Interviewer: What surface does this minibinder cover on its target, a transposase from Alphaproteobacteria?

The target sequence is MNGVVWRGKVNWWCRIWPVRIVVATRPVDFRKGHDGLAALVQNELRKEPFTGAVFVFRSKRADRLKLLYWDGTGLVMTYKRLEETTFTWPAIRDGLMSLNHAQFEALFAGLDWRKVKALSARPPAAAE

The 63-residue starting binder is SISLREFLRQNRRTFILRLRSLRAQIRASKPSPEERRRLVREFLRDKRESFKLVKKEYLKENQ

Predicted starting complex, target first:
């Protein structure tokens, strides 16, 4: 007997995406180091920080970004500061938002990730 | 704004980060050799397609 409610369809793009990028939508205290951010992921976001997923955090002013991910041997933290502008951050207040690869590239570059198409049809695989 | 050179450098940095994350995913899930090859192929395809989309947006904002 299982009490699990079956949700039906799984988003096909999410299932084939090799690495998830998860954005924390609320600012975090950038004085936190590796262990502090990992604890935040576990305790506040209720996610596992050691799966290879990339967690993305903003500073209060959104001019700084931190990434946290497990690379198979260690917890890696990457820091970036924009010199003259701020990152365009998700407005959702639920704490987390997933991005696809193109959206993440745009966010990291300081571009407006919302203008990047998220659900374009994938072309047929070409010979590699 | 960001120069084309810096845009390309940042794209390379995120590619390396995503490759490390893929490696961690593979270690955690232990896919069969065929599944592993599929994951890598899909990762590279997605990276190429994502770069095209992001470069297009970069050029619109930095022209």
């Amino acid at each position: 007997m299982n009490g699990v409610v079956w949700r039906g369809k799984v988003n096909w793009w999410c299932r084939i995406w090799p690495v998830r990028i998860v954005v924390a939508t609320r600012p975090v205290d950038f004085r936190k180091g590796h262990d502090g951010l990992a604890a935040l992921v576990q305790n506040e976001l209720r996610k596992e920080p050691f799966t290879g997923a990339v967690f993305v955090f903003r500073s209060k002013r959104a001019d700084r970004l931190k990434l946290l991910y497990w690379d198979g041997t260690g917890l890696v933290m990457t820091y970036k500061r924009l010199e003259e502008t701020t990152f365009t951050w998700p407005a959702i207040r639920d704490g987390l938002m997933s991005l696809n690869h193109a959206q993440f590239e745009a966010l990291f570059a300081g571009l407006d990730w919302r203008k990047v198409k998220a659900l374009s049809a994938r072309p047929p695989a070409a010979a590699e | 704004s960001i120069s084309l050179r810096e845009f390309l450098r940042q794209n390379r940095r995120t590619f390396i980060l995503r490759l490390r994350s893929l490696r961690a995913q593979i270690r955690a899930s232990k896919p069969s050799p065929e599944e592993r090859r599929r994951l890598v192929r899909e990762f590279l395809r997605d990276k190429r397609e994502s770069f095209k989309l992001v470069k297009k947006e970069y050029l619109k904002e930095n022209q």

Designer: Its first helix crosses a hydrophobic patch of strands and adjoining loops, while its second lies against a target helix and nearby charged residues. Everything said here about structures and binding comes from computational prediction, not measurement.

Interviewer: Taking each candidate against the parent, the best binder so far, what does E57→W do?

Designer: The glutamate rests against target K115 and V116. With tryptophan, the modelled interface deteriorates. No reliable pose emerges, though losing a negative charge beside lysine may matter.

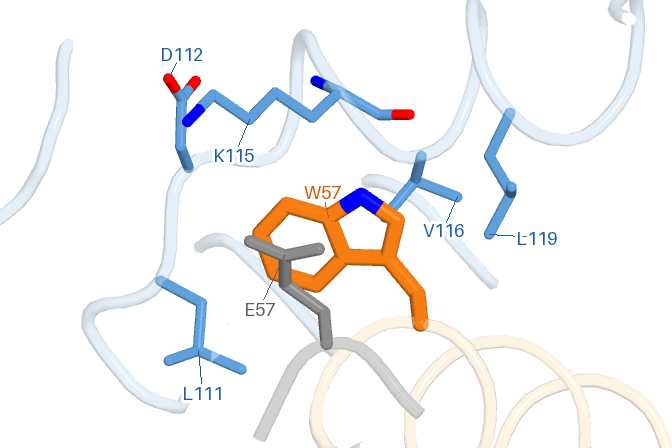
E57→W near target K115 and V116, with the old side chain gray, the new orange and target residues blue. Each close-up shows one of several predicted models, with close polar atoms joined by dashes; the description keeps to bonds found in a majority of the models.

Interviewer: And L17→I, in the first helix?

Designer: Leucine sits on target V54, L67 and Y69. The modelled interface improves greatly, and this candidate becomes the parent. Isoleucine touches the same three residues, while binder R18 gains a salt bridge to target E105. Branching nearer the backbone probably fits this hydrophobic patch better.

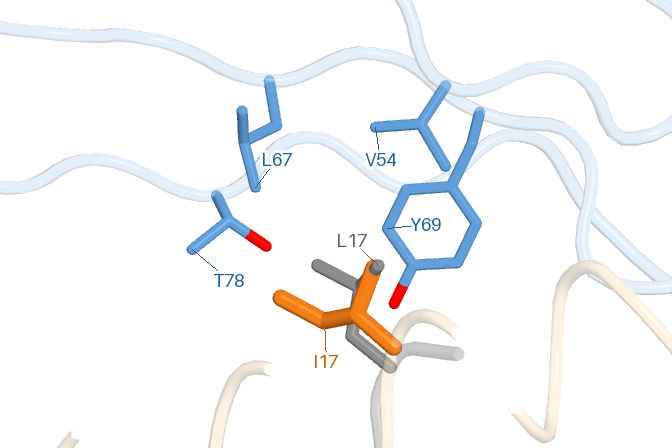
L17→I among target V54, L67 and Y69.

Interviewer: What about E57→M?

Designer: In this parent, E57 touches target K115. The edit makes the modelled interface deteriorate. Methionine reaches target L111, K115 and V116, but like tryptophan it is uncharged, suggesting that the acid matters more than added packing.

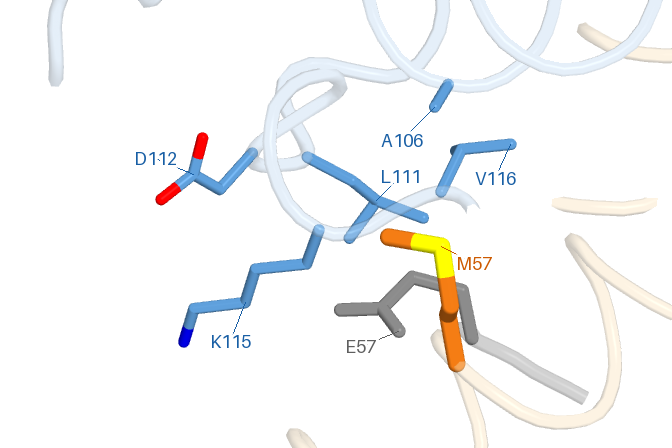
E57→M beside target L111, K115 and V116.

Interviewer: How does F43→M fare?

Designer: This second-helix phenylalanine has no consistent target contact, yet the modelled interface deteriorates sharply. Methionine only grazes target P18. The ring may support the binder's own fold.

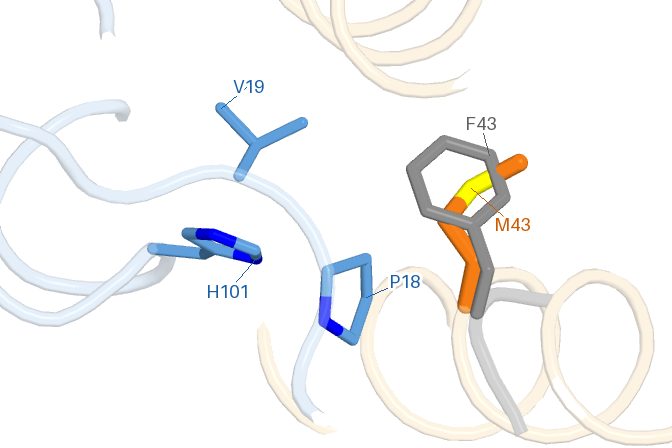
F43→M near target P18, V19 and H101.

Interviewer: And L22→F?

Designer: L22, in the first helix, has no stable partner on the target. The modelled interface deteriorates. Phenylalanine reaches target V19, but binder R23 loses its bonds to target D71, so the ring may shift the helix.

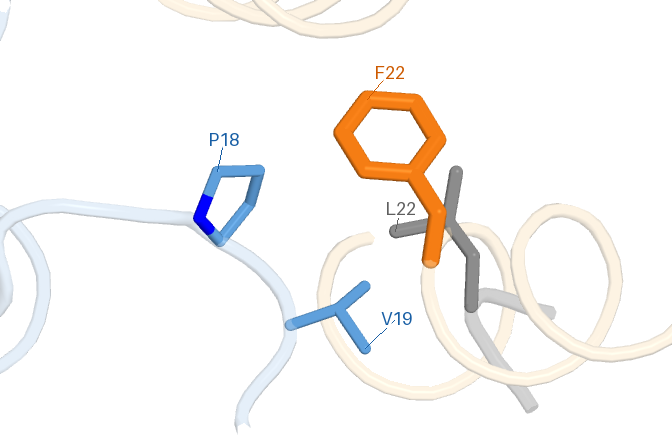
L22→F beside target P18 and V19.

Interviewer: What happens with Q25→T?

Designer: Glutamine brushes target R20, T51 and G52. A large deterioration of the modelled interface follows. Threonine skims target V19 and T51; its shorter, branched side chain may suit this stretch of helix poorly.

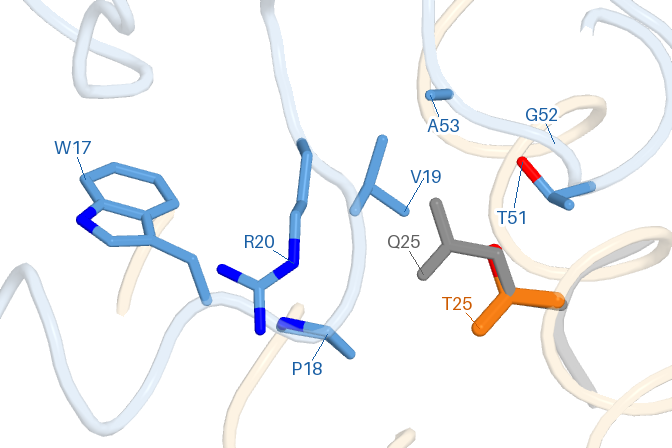
Q25→T near target V19, T51 and G52.

Interviewer: And L53→Q, in the second helix?

Designer: Leucine lies against target L119. The modelled interface deteriorates markedly, although glutamine meets target V116 and K117, hydrogen-bonding to the latter's backbone. That bond probably cannot repay the lost hydrophobic contact.

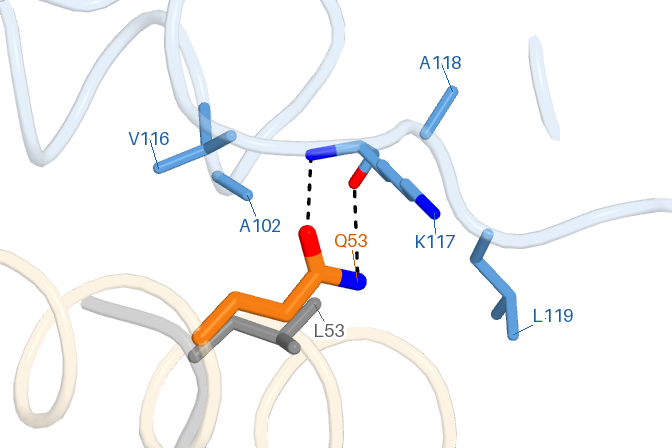
L53→Q beside target V116, K117 and L119.

Interviewer: What does I17→M do?

Designer: Isoleucine covers target V54, L67 and Y69. With methionine, the modelled interface deteriorates greatly. It keeps those partners and adds target F104, so a compact, branched shape seems more valuable here than reach.

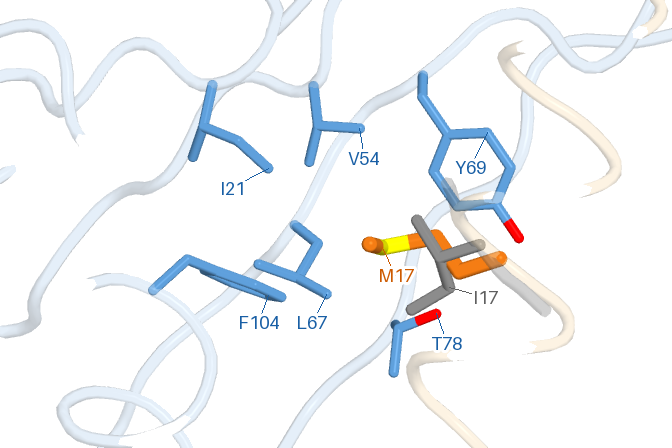
I17→M among target V54, L67, Y69 and F104.

Interviewer: How about E42→M?

Designer: This second-helix glutamate leans on target W13. The modelled interface is essentially unchanged, and the parent stays. Methionine keeps that contact, suggesting the charge is dispensable.

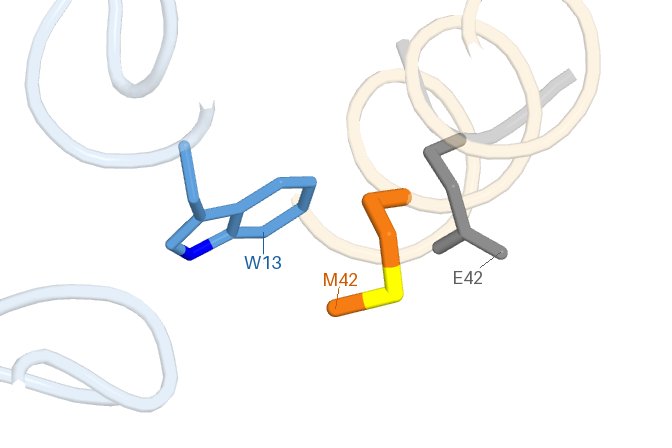
E42→M beside target W13.

Interviewer: And E42→D?

Designer: This shortens the same side chain beside target W13, and the modelled interface holds level, so the parent stays again. Aspartate only brushes target W17 and P124, so the W13 contact itself apparently contributes little.

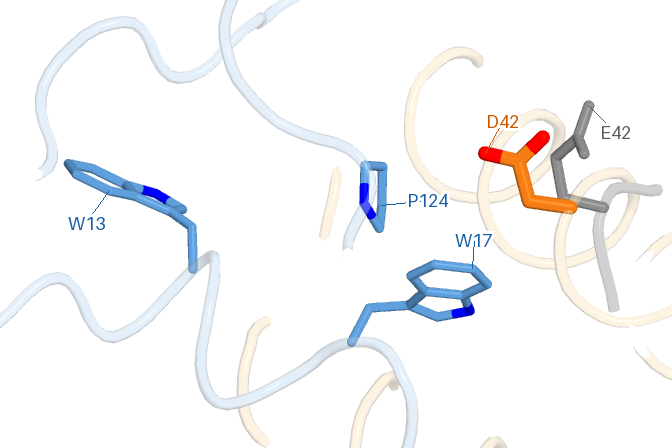
E42→D near target W13, W17 and P124.

Interviewer: What follows from R20→F?

Designer: The binder's arginine lies along target Y69 and D71. Here the modelled interface deteriorates. Phenylalanine retains only D71, an acid that probably prefers a positive neighbour.

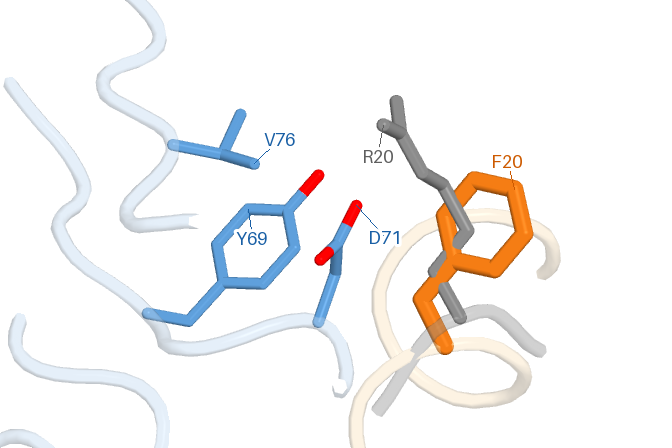
R20→F beside target Y69 and D71.

Interviewer: And D46→Y?

Designer: Aspartate, in the second helix, touches target W17 and hydrogen-bonds to target H101. The modelled interface deteriorates severely, leaving no dependable pose. Tyrosine may be too large to preserve that short polar link.

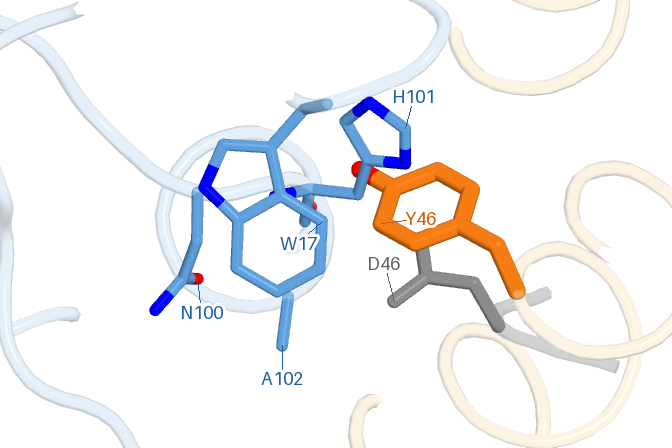
D46→Y laid onto the parent's pose, near target W17 and H101.

Interviewer: What about its neighbour, K47→A?

Designer: Lysine forms a salt bridge with target E105. Without it, the modelled interface deteriorates greatly. The binder cannot be placed with confidence, plausibly because alanine offers that acid no partner.

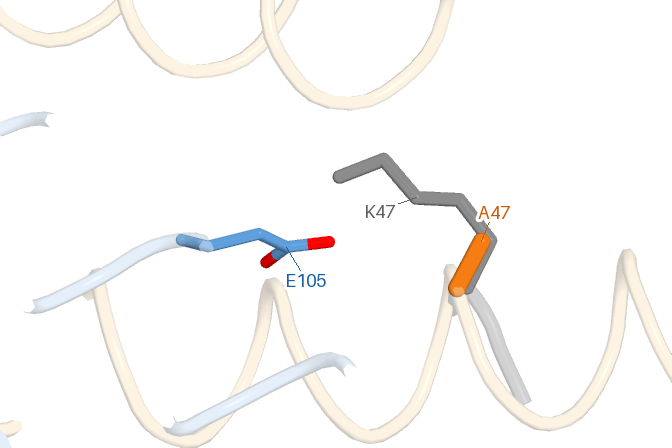
K47→A laid onto the parent's pose, near target E105.

Interviewer: And R20→P?

Designer: This replaces the arginine lying on target Y69 and D71, and the modelled interface deteriorates steeply. The pose is uncertain. Proline removes the charge, as phenylalanine does, and probably also distorts the first helix.

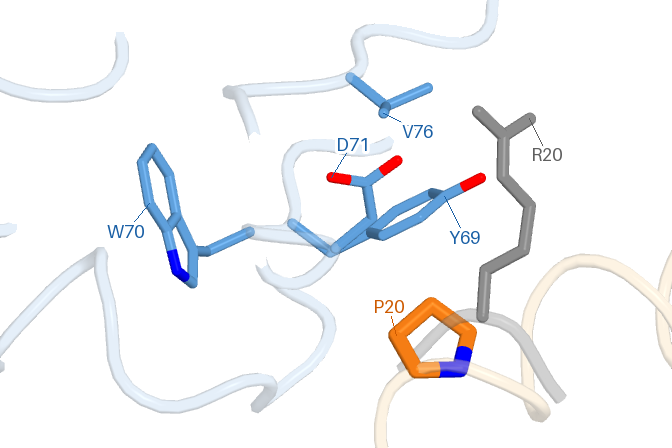
R20→P near target Y69, W70 and D71.

Interviewer: How does T14→R fare?

Designer: Threonine nestles against F104, E105 and F108 on the target helix. The deterioration of the modelled interface is large, with no trustworthy pose. A long, charged arginine likely overfills this partly aromatic site.

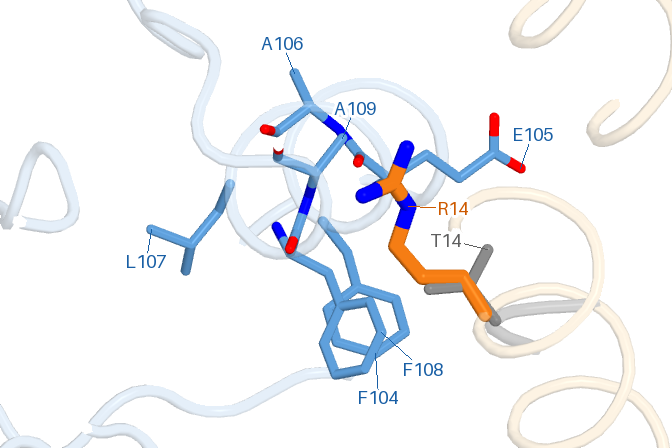
T14→R laid onto the parent's pose, near target F104, E105 and F108.

Interviewer: And Q25→V?

Designer: Glutamine makes only glancing contact with target R20, T51 and G52, but the modelled interface deteriorates heavily, and no clear placement results. Those contacts hardly explain it. Valine and threonine both branch next to the backbone, which may strain the helix here.

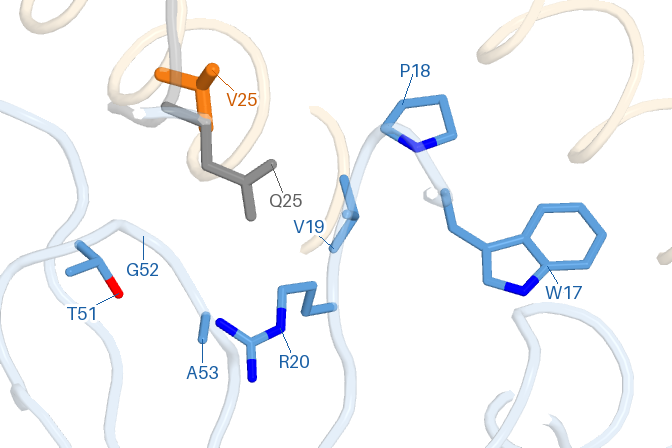
Q25→V laid onto the parent's pose, near target V19, T51 and G52.

Interviewer: What does R13→L do?

Designer: This first-helix arginine rests on target F108. The modelled interface deteriorates sharply. Leucine finds no lasting contact, perhaps lacking the length to reach the ring.

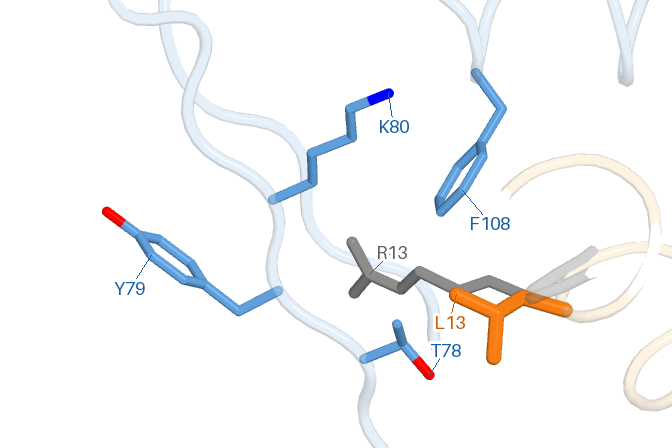
R13→L near target K80 and F108.

Interviewer: And I2→M?

Designer: Isoleucine, in the binder's opening loop, just grazes target A109 and L111. The modelled interface improves, and this candidate becomes the parent. Methionine settles against target L111, probably because its longer, flexible chain spans the gap.

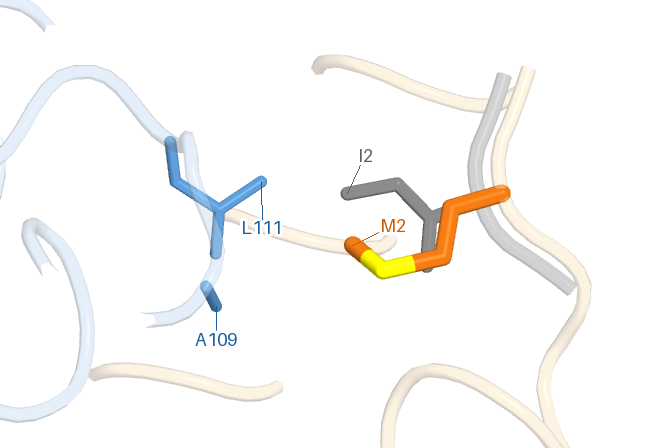
I2→M beside target A109 and L111.

Interviewer: Which candidate is best overall?

Designer: The one carrying I2→M/L17→I. Its modelled interface improves greatly on the start and is predicted with confidence.

Its sequence is SMSLREFLRQNRRTFIIRLRSLRAQIRASKPSPEERRRLVREFLRDKRESFKLVKKEYLKENQ

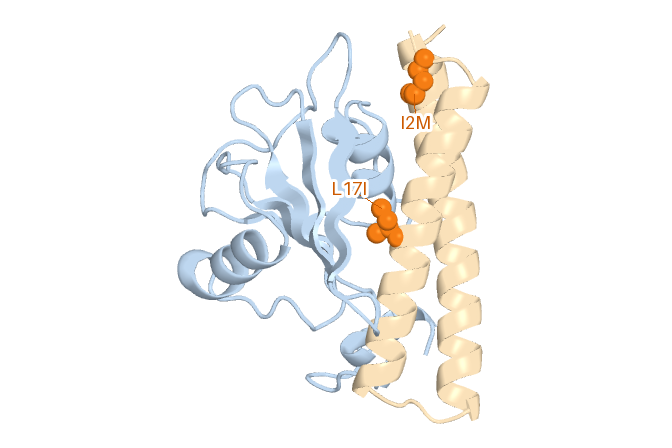
The whole final complex, with the target pale blue, the binder pale orange and I2→M/L17→I as orange spheres.

Interviewer: So what does this target want from a binder?

Designer: The predictions favor hydrophobic side chains of particular shapes: isoleucine at binder position 17 on target V54, L67 and Y69, methionine at 2 reaching target L111, and leucine at 53 on target L119. By target F108, they favor a small threonine at 14 and a long arginine at 13.

Around these, they favor complementary polar groups: binder R20 by target D71, binder D46 by target H101, binder K47 by target E105 and binder E57 by target K115. Binder position 42 tolerates change, whereas binder L22, Q25 and F43 are best kept. The predictions disfavor bulk at 14 or 46, proline at 20, short branched residues at 25, and trading a well-matched charge for a hydrophobic side chain.